**Supplementary Note: Single-residue variants of a nanobody against a Spiroplasma Asp23/Gls24 family protein**

The site considered here poses a mixed chemical problem. A nonpolar strand lies close to basic side chains on one side and acidic ones on another, so a binder has to cover hydrocarbon while answering charges of both signs. The target was an Asp23/Gls24 family envelope stress response protein from Spiroplasma, possibly a single domain of it. The binder was a nanobody. All structures and outcomes below were computed, not measured; the effects described are what a structure prediction model expects and may not reflect real binding.

Target sequence: MLDQAAYDAINNAVVTVPGVISFANCSAKSEAEIKTSDITRAVEVLSTDVTSRVKVHIILINGVNIRDVVNEVQIRVKYELEKIEQFVRNYIVDIAVDDLEII

Starting nanobody sequence: EVQLLESGGGLVQPGGSLRLSCAASGRSLSSFKMGWFRQAPGKGREFVATINFEGDRTYYGDSVKGRFTISRDNSKNTAYLQMNSLRAEDTAVYYCAAWDIDGPGLTEPDLYDYWGQGTQVTVSS

Here is the predicted structure of the unmutated complex.
Amino acid sequence: MLDQAAYDAINNAVVTVPGVISFANCSAKSEAEIKTSDITRAVEVLSTDVTSRVKVHIILINGVNIRDVVNEVQIRVKYELEKIEQFVRNYIVDIAVDDLEII
Amino acid sequence: EVQLLESGGGLVQPGGSLRLSCAASGRSLSSFKMGWFRQAPGKGREFVATINFEGDRTYYGDSVKGRFTISRDNSKNTAYLQMNSLRAEDTAVYYCAAWDIDGPGLTEPDLYDYWGQGTQVTVSS
Repeated sequence: MLDQAAYDAINNAVVTVPGVISFANCSAKSEAEIKTSDITRAVEVLSTDVTSRVKVHIILINGVNIRDVVNEVQIRVKYELEKIEQFVRNYIVDIAVDDLEII
Repeated sequence: EVQLLESGGGLVQPGGSLRLSCAASGRSLSSFKMGWFRQAPGKGREFVATINFEGDRTYYGDSVKGRFTISRDNSKNTAYLQMNSLRAEDTAVYYCAAWDIDGPGLTEPDLYDYWGQGTQVTVSS
């Protein structure tokens, strides 16, 4: 579990990247369950004393350059998380794309 | 930078089973989403199955759901496709594919960067 400041940092980072539609539920068992507004369902967390590893599950607009969007989300999430820790705690950020949506 | 090689294809009777293997070299499969696709003569590549990095999320095409099972063994750097209850319409060249972006969906062949050369599966009486 991350604290609320960390979840807020992830949310602010992700919503600023063009091409991201929403978070994805990483525990979804069907396509009907994939979309979520609850960030705690979209983030997998493994923390140690000095490092944290997070995987953030997202849904993208169909047709975007997926690699460019994923790279940008990763960079922004890592920056915002490390910034709230004043760059003392290192974060390893992985991004998973769980669906593409036509809008 | 990752090379994929399919094996296990062949001729089988309707109702039979085959197990395809996709051996990887060059890089560890632990950083790849794996997929199986197939191409019958005169048709485009059809999505068959995908499996995420960890192997705990799978997704299947409607025509094979319940009959085929994708799996992976990252310690052997190999992905598998178990094909049961085979039908004549399953006749195709089967390809494994890899992509270094995780996620259980995303079934379009154009998304995958790395491809094997294919193995023929023929279902005929």

Numbering is sequential along each chain and does not follow an antibody scheme. In the starting model, CDR3 supplied most of the interface. Binder Asp100 and Asp113 formed salt bridges with target Arg67, and binder Asp102 formed one with target Lys55 while its backbone hydrogen-bonded to the backbone of target Val97. Binder Trp99, Ile101 and Leu106 covered nonpolar surface, and Pro104 rested on target Asp98. From CDR2, the Arg57 side chain hydrogen-bonded to the backbone of target Cys26 and Ala28. Each variant was compared with the reference, the best design so far, and its mutation was carried forward only if it ranked higher.

Variant 1. L111F, in CDR3, was predicted to be strongly damaging, and the reference was kept. Leu111 had made only slight contact with target Ile66. With phenylalanine the model no longer placed the nanobody with confidence, so no new contacts could be read. The larger aromatic ring may have been too bulky for this position.

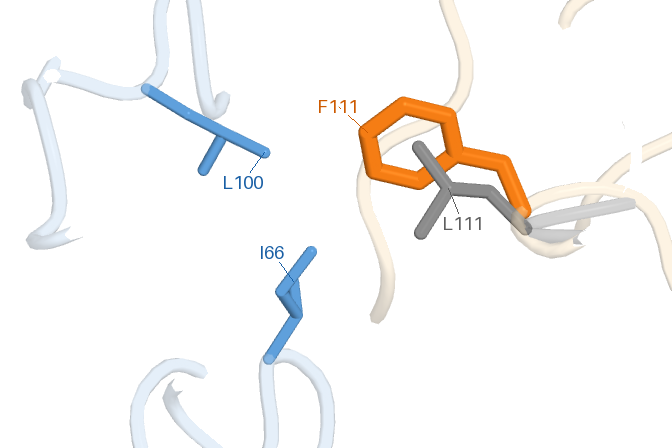
Close-up of L111F laid onto the earlier design's pose, with the old side chain in gray, the new one in orange, and target residues Ile66 and Leu100 in blue. These views use one predicted model apiece and draw its polar contacts as dashes; the description keeps to bonds found in a majority of the models.

Variant 2. W99I was far inferior by the score, leaving the reference as it was. The Trp99 side chain in CDR3 had covered target Ile66, a nonpolar helix residue. Isoleucine is also nonpolar but smaller and not aromatic, and its binding pose was uncertain. The lost size or aromatic surface probably mattered.

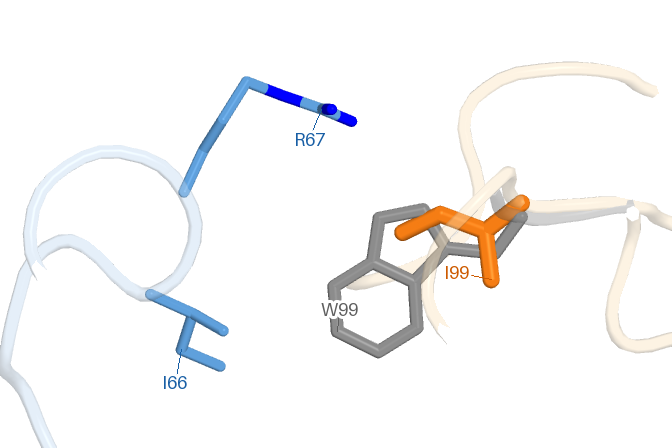
Close-up of W99I laid onto the earlier design's pose, with target residues Ile66 and Arg67.

Variant 3. D113H was computed to be highly unfavorable and was not adopted. Asp113, late in CDR3, had paired its negative charge with the positive charge of target Arg67. Histidine cannot supply that negative charge, which plausibly explains why a reliable placement was lost.

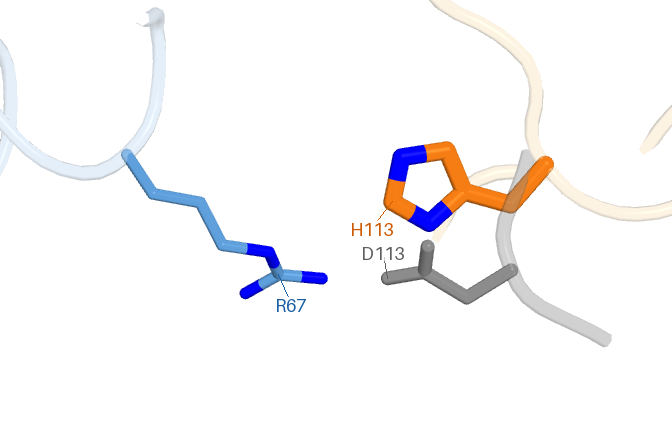
Close-up of D113H, with target residue Arg67.

Variant 4. I101V underperformed the reference in silico by a wide margin, so isoleucine was retained. Ile101 had touched target Arg67, Val70 and Val97, in the middle of the CDR3 contact surface. Valine keeps the nonpolar character but is one carbon shorter. That small loss of hydrocarbon may have left the contact underfilled, although the model offered no dependable pose to confirm it.

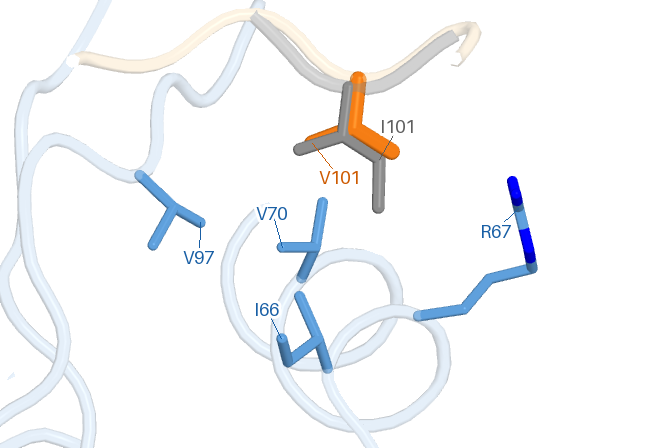
Close-up of I101V laid onto the earlier design's pose, with target residues Ile66, Arg67, Val70 and Val97.

Variant 5. L106N was predicted to be severely damaging, and the reference stood. Leu106 had lain against target Val97, Asp99 and Leu100, at the end of the strand. Asparagine is polar, a likely poor exchange for hydrocarbon beside valine and leucine. The variant's position on the target could not be assigned confidently.

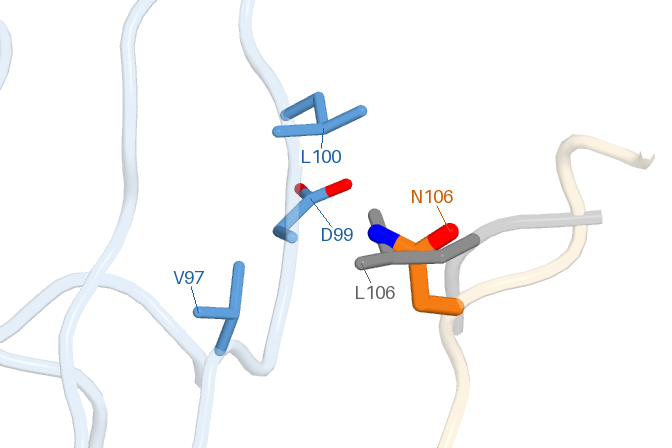
Close-up of L106N, with target residues Val97, Asp99 and Leu100.

Variant 6. G103A was inferior by the score, by a clear margin, and glycine was kept. Gly103 had grazed target Ala96, Val97 and Asp98 without a substantial contact. Alanine adds only a methyl group, yet confidence in the binding pose disappeared. A plausible reading is that there was little room for a side chain here.

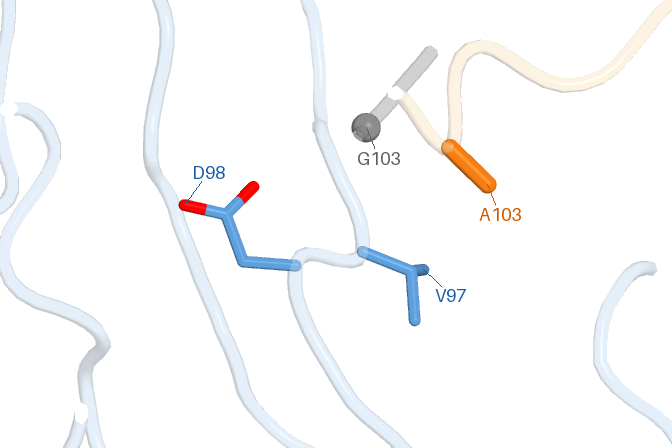
Close-up of G103A, with target residues Val97 and Asp98.

Variant 7. R57Y, the first mutation in CDR2, was computed to be strongly unfavorable; the reference did not change. The Arg57 side chain had hydrogen-bonded to the backbone of target Cys26 and Ala28. Tyrosine can also hydrogen-bond, but it is uncharged and differently shaped, and it apparently did not replace arginine. No trustworthy pose remained from which to read its contacts.

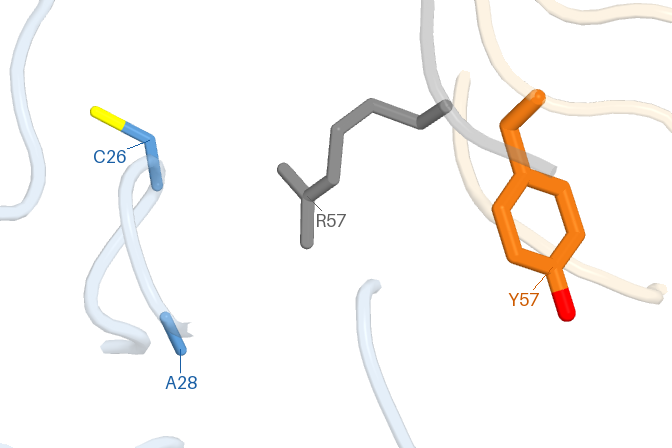
Close-up of R57Y, with target residues Cys26 and Ala28.

Variant 8. L106T fell far below the reference in silico and was set aside. It returned to the leucine that met target Val97, Asp99 and Leu100. Threonine is smaller and carries a hydroxyl group, so it offers less nonpolar surface, the probable reason that the modelled binding became uncertain.

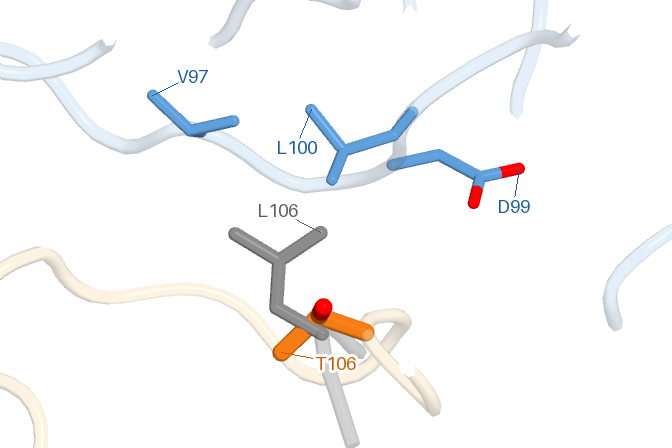
Close-up of L106T, with target residues Val97, Asp99 and Leu100.

Variant 9. I101Y was predicted to be highly damaging, and Ile101 again stayed in place. Isoleucine had met target Arg67, Val70 and Val97. Tyrosine is much larger and has a polar hydroxyl. Since the shorter valine had also failed here, the position seems sensitive to size in both directions, though neither variant gave a pose that could show why.

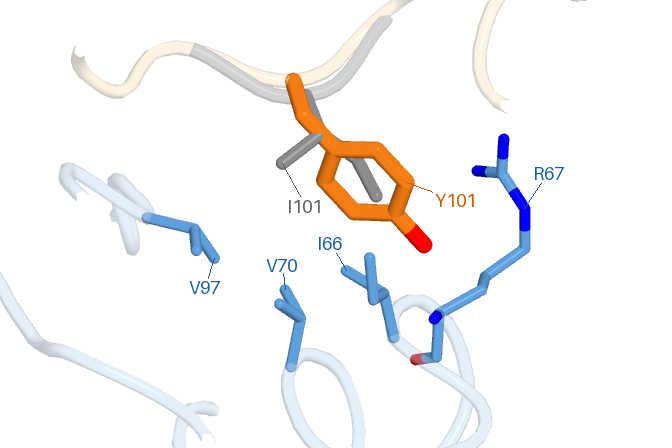
Close-up of I101Y laid onto the earlier design's pose, with target residues Ile66, Arg67, Val70 and Val97.

Variant 10. L106H was computed to be very unfavorable relative to the reference, which was retained. The side chain being replaced was the one against target Val97, Asp99 and Leu100. Histidine is polar, and its possible attraction to the nearby aspartate evidently did not rescue the prediction. As with asparagine and threonine, loss of nonpolar character is the likeliest explanation.

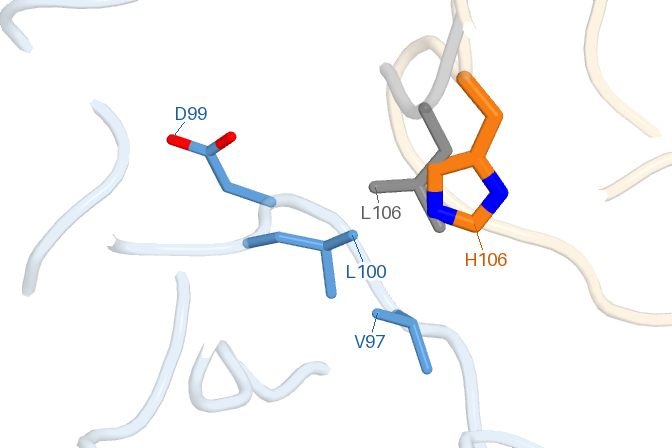
Close-up of L106H laid onto the earlier design's pose, with target residues Val97, Asp99 and Leu100.

Variant 11. G103I was greatly inferior by the score, so Gly103 remained. This glycine skirted target Ala96, Val97 and Asp98. Isoleucine is far bulkier than alanine and ranked further below the reference than alanine had, consistent with limited space. Again the model gave no firm placement.

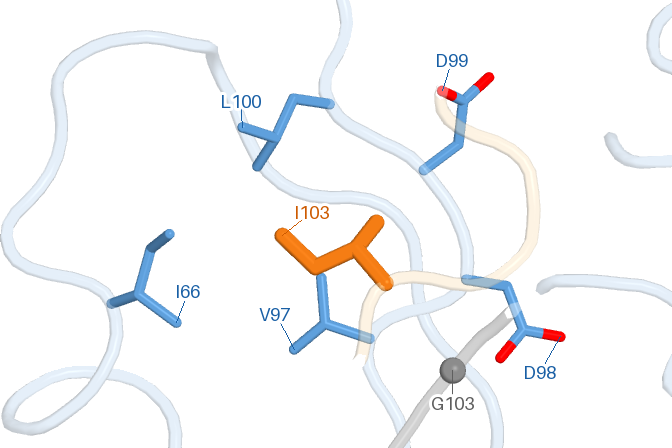
Close-up of G103I, with target residues Ile66, Val97, Asp98, Asp99 and Leu100.

Variant 12. D100Q was predicted to be severely damaging and was not carried forward. Asp100 had formed a salt bridge with target Arg67. Glutamine is polar but neutral, so it could not keep that charge pairing, and this probably contributed to the loss of a confident pose.

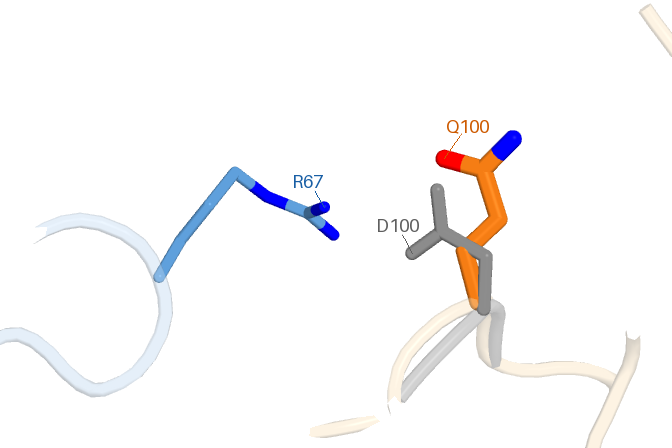
Close-up of D100Q laid onto the earlier design's pose, with target residue Arg67.

Variant 13. G105Y was computed to be favorable, outperforming the reference, and became the new reference. Gly105 had made no lasting contact with the target. Tyr105 reached target Ser30, Glu31, Ile34 and Asp98, and binder Arg57 gained contact with target Cys26 and a salt bridge with target Asp98. The large aromatic side chain probably helped by covering surface that glycine had left open.

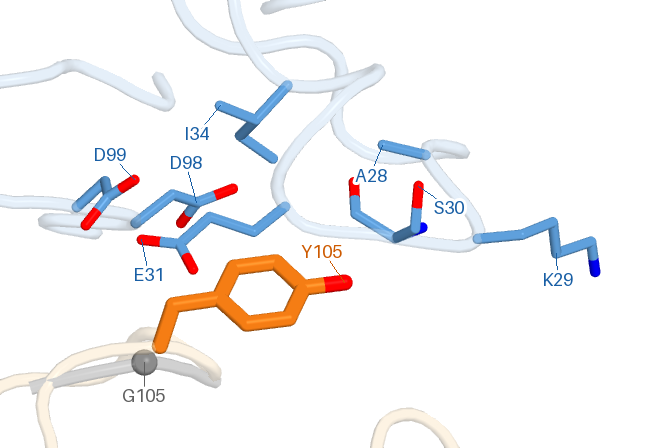
Close-up of G105Y, with target residues Ala28, Lys29, Ser30, Glu31, Ile34, Asp98 and Asp99.

Variant 14. Y105M, tested on that new reference, underperformed it heavily in silico, and tyrosine was kept. Tyr105 had touched target Ser30, Glu31, Ile34 and Asp98. Methionine is nonpolar and flexible but has neither a ring nor a hydroxyl, and the predicted pose lost its certainty. Nonpolar character alone was apparently not enough.

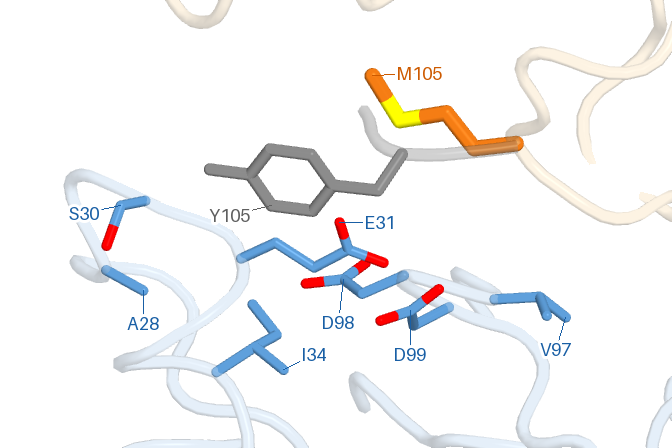
Close-up of Y105M laid onto the earlier design's pose, with target residues Ala28, Ser30, Glu31, Ile34, Val97, Asp98 and Asp99.

Variant 15. L106I was predicted to be advantageous and replaced the reference, now carrying both G105Y and L106I. Ile106 touched the same target residues as leucine had: Val97, Asp99 and Leu100. Binder Tyr105 additionally gained contact with target Asp99. Isoleucine preserved the nonpolar character that the polar replacements lacked, but the contacts do not fully explain why it surpassed leucine.

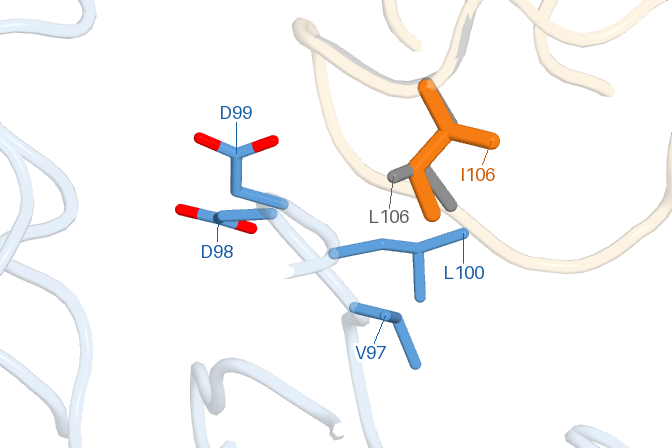
Close-up of L106I, with target residues Val97, Asp98, Asp99 and Leu100.

Variant 16. Y105K was inferior by the score, a clear but not extreme drop, and the reference was unchanged. Tyr105 had contacted target Ser30, Glu31, Ile34, Asp98 and Asp99, with a backbone-to-backbone hydrogen bond to Asp98. Lys105 formed salt bridges with target Glu31 and Asp99, but the other contacts and that hydrogen bond were lost, as was the contact of binder Ile106 with target Val97. The new charge pairs seemingly did not compensate for the lost aromatic coverage.

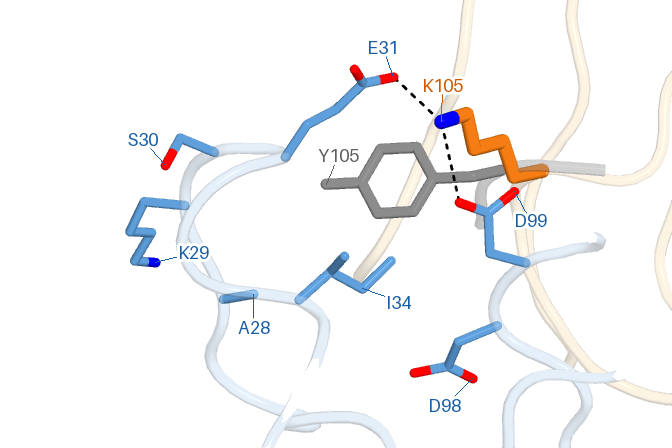
Close-up of Y105K, with target residues Ala28, Lys29, Ser30, Glu31, Ile34, Asp98 and Asp99.

Variant 17. R57S was computed to be strongly unfavorable, so Arg57 was retained. Arginine had hydrogen-bonded to the backbone of target Cys26, touched that residue and formed a salt bridge with target Asp98. Ser57, short and uncharged, held no stable contact with the target. Binder Pro104 and Tyr105 also lost contacts, including the latter's backbone hydrogen bond to Asp98. Loss of arginine's charge and reach is the likely cause.

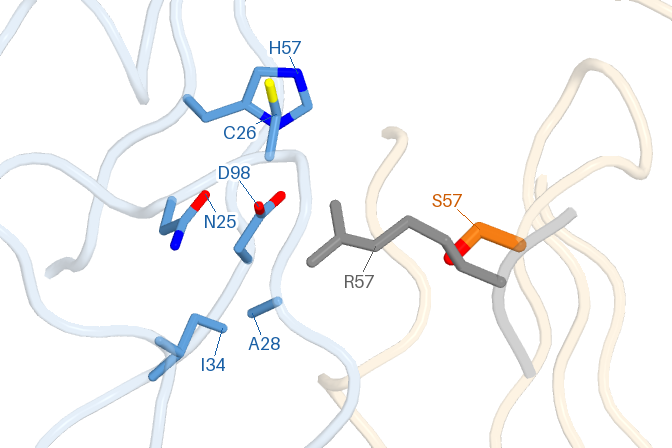
Close-up of R57S, with target residues Asn25, Cys26, Ala28, Ile34, His57 and Asp98.

The best design overall was the reference from variant 15, the starting nanobody with G105Y + L106I. It ranked far above the start, and its predicted interface was confident.

Final nanobody sequence: EVQLLESGGGLVQPGGSLRLSCAASGRSLSSFKMGWFRQAPGKGREFVATINFEGDRTYYGDSVKGRFTISRDNSKNTAYLQMNSLRAEDTAVYYCAAWDIDGPYITEPDLYDYWGQGTQVTVSS

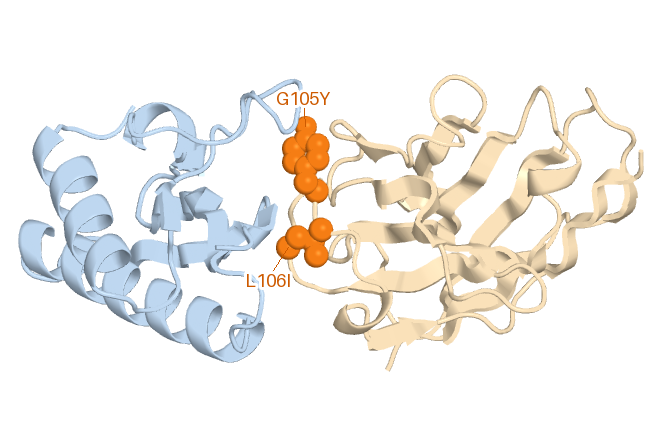
The whole final complex, with the target in pale blue, the binder in pale orange, and the side chains that differ from the start shown as orange spheres.

Taken together, the predictions favor a binder that matches this site's mixed character. Near target Arg67, they favor aspartate at positions 100 and 113; the neutral or weakly basic replacements tried there fared badly. Asp102, paired with target Lys55, fits the same pattern but was never varied. Against the nonpolar surface, they favor tryptophan at 99, isoleucine at 101 and a branched hydrocarbon at 106, where isoleucine ranked above leucine and polar side chains failed. At 105, they favor tyrosine over glycine, methionine and lysine, so neither nonpolar character nor positive charge alone was sufficient. At 57, they favor arginine, which can serve both the backbone of target Cys26 and the charge of target Asp98. The changes to avoid are added bulk at Gly103, phenylalanine at Leu111, and the loss of either arginine at 57 or the acidic residues facing Arg67. Many of the failed variants had no confident pose, so the reasons given for them remain inferences.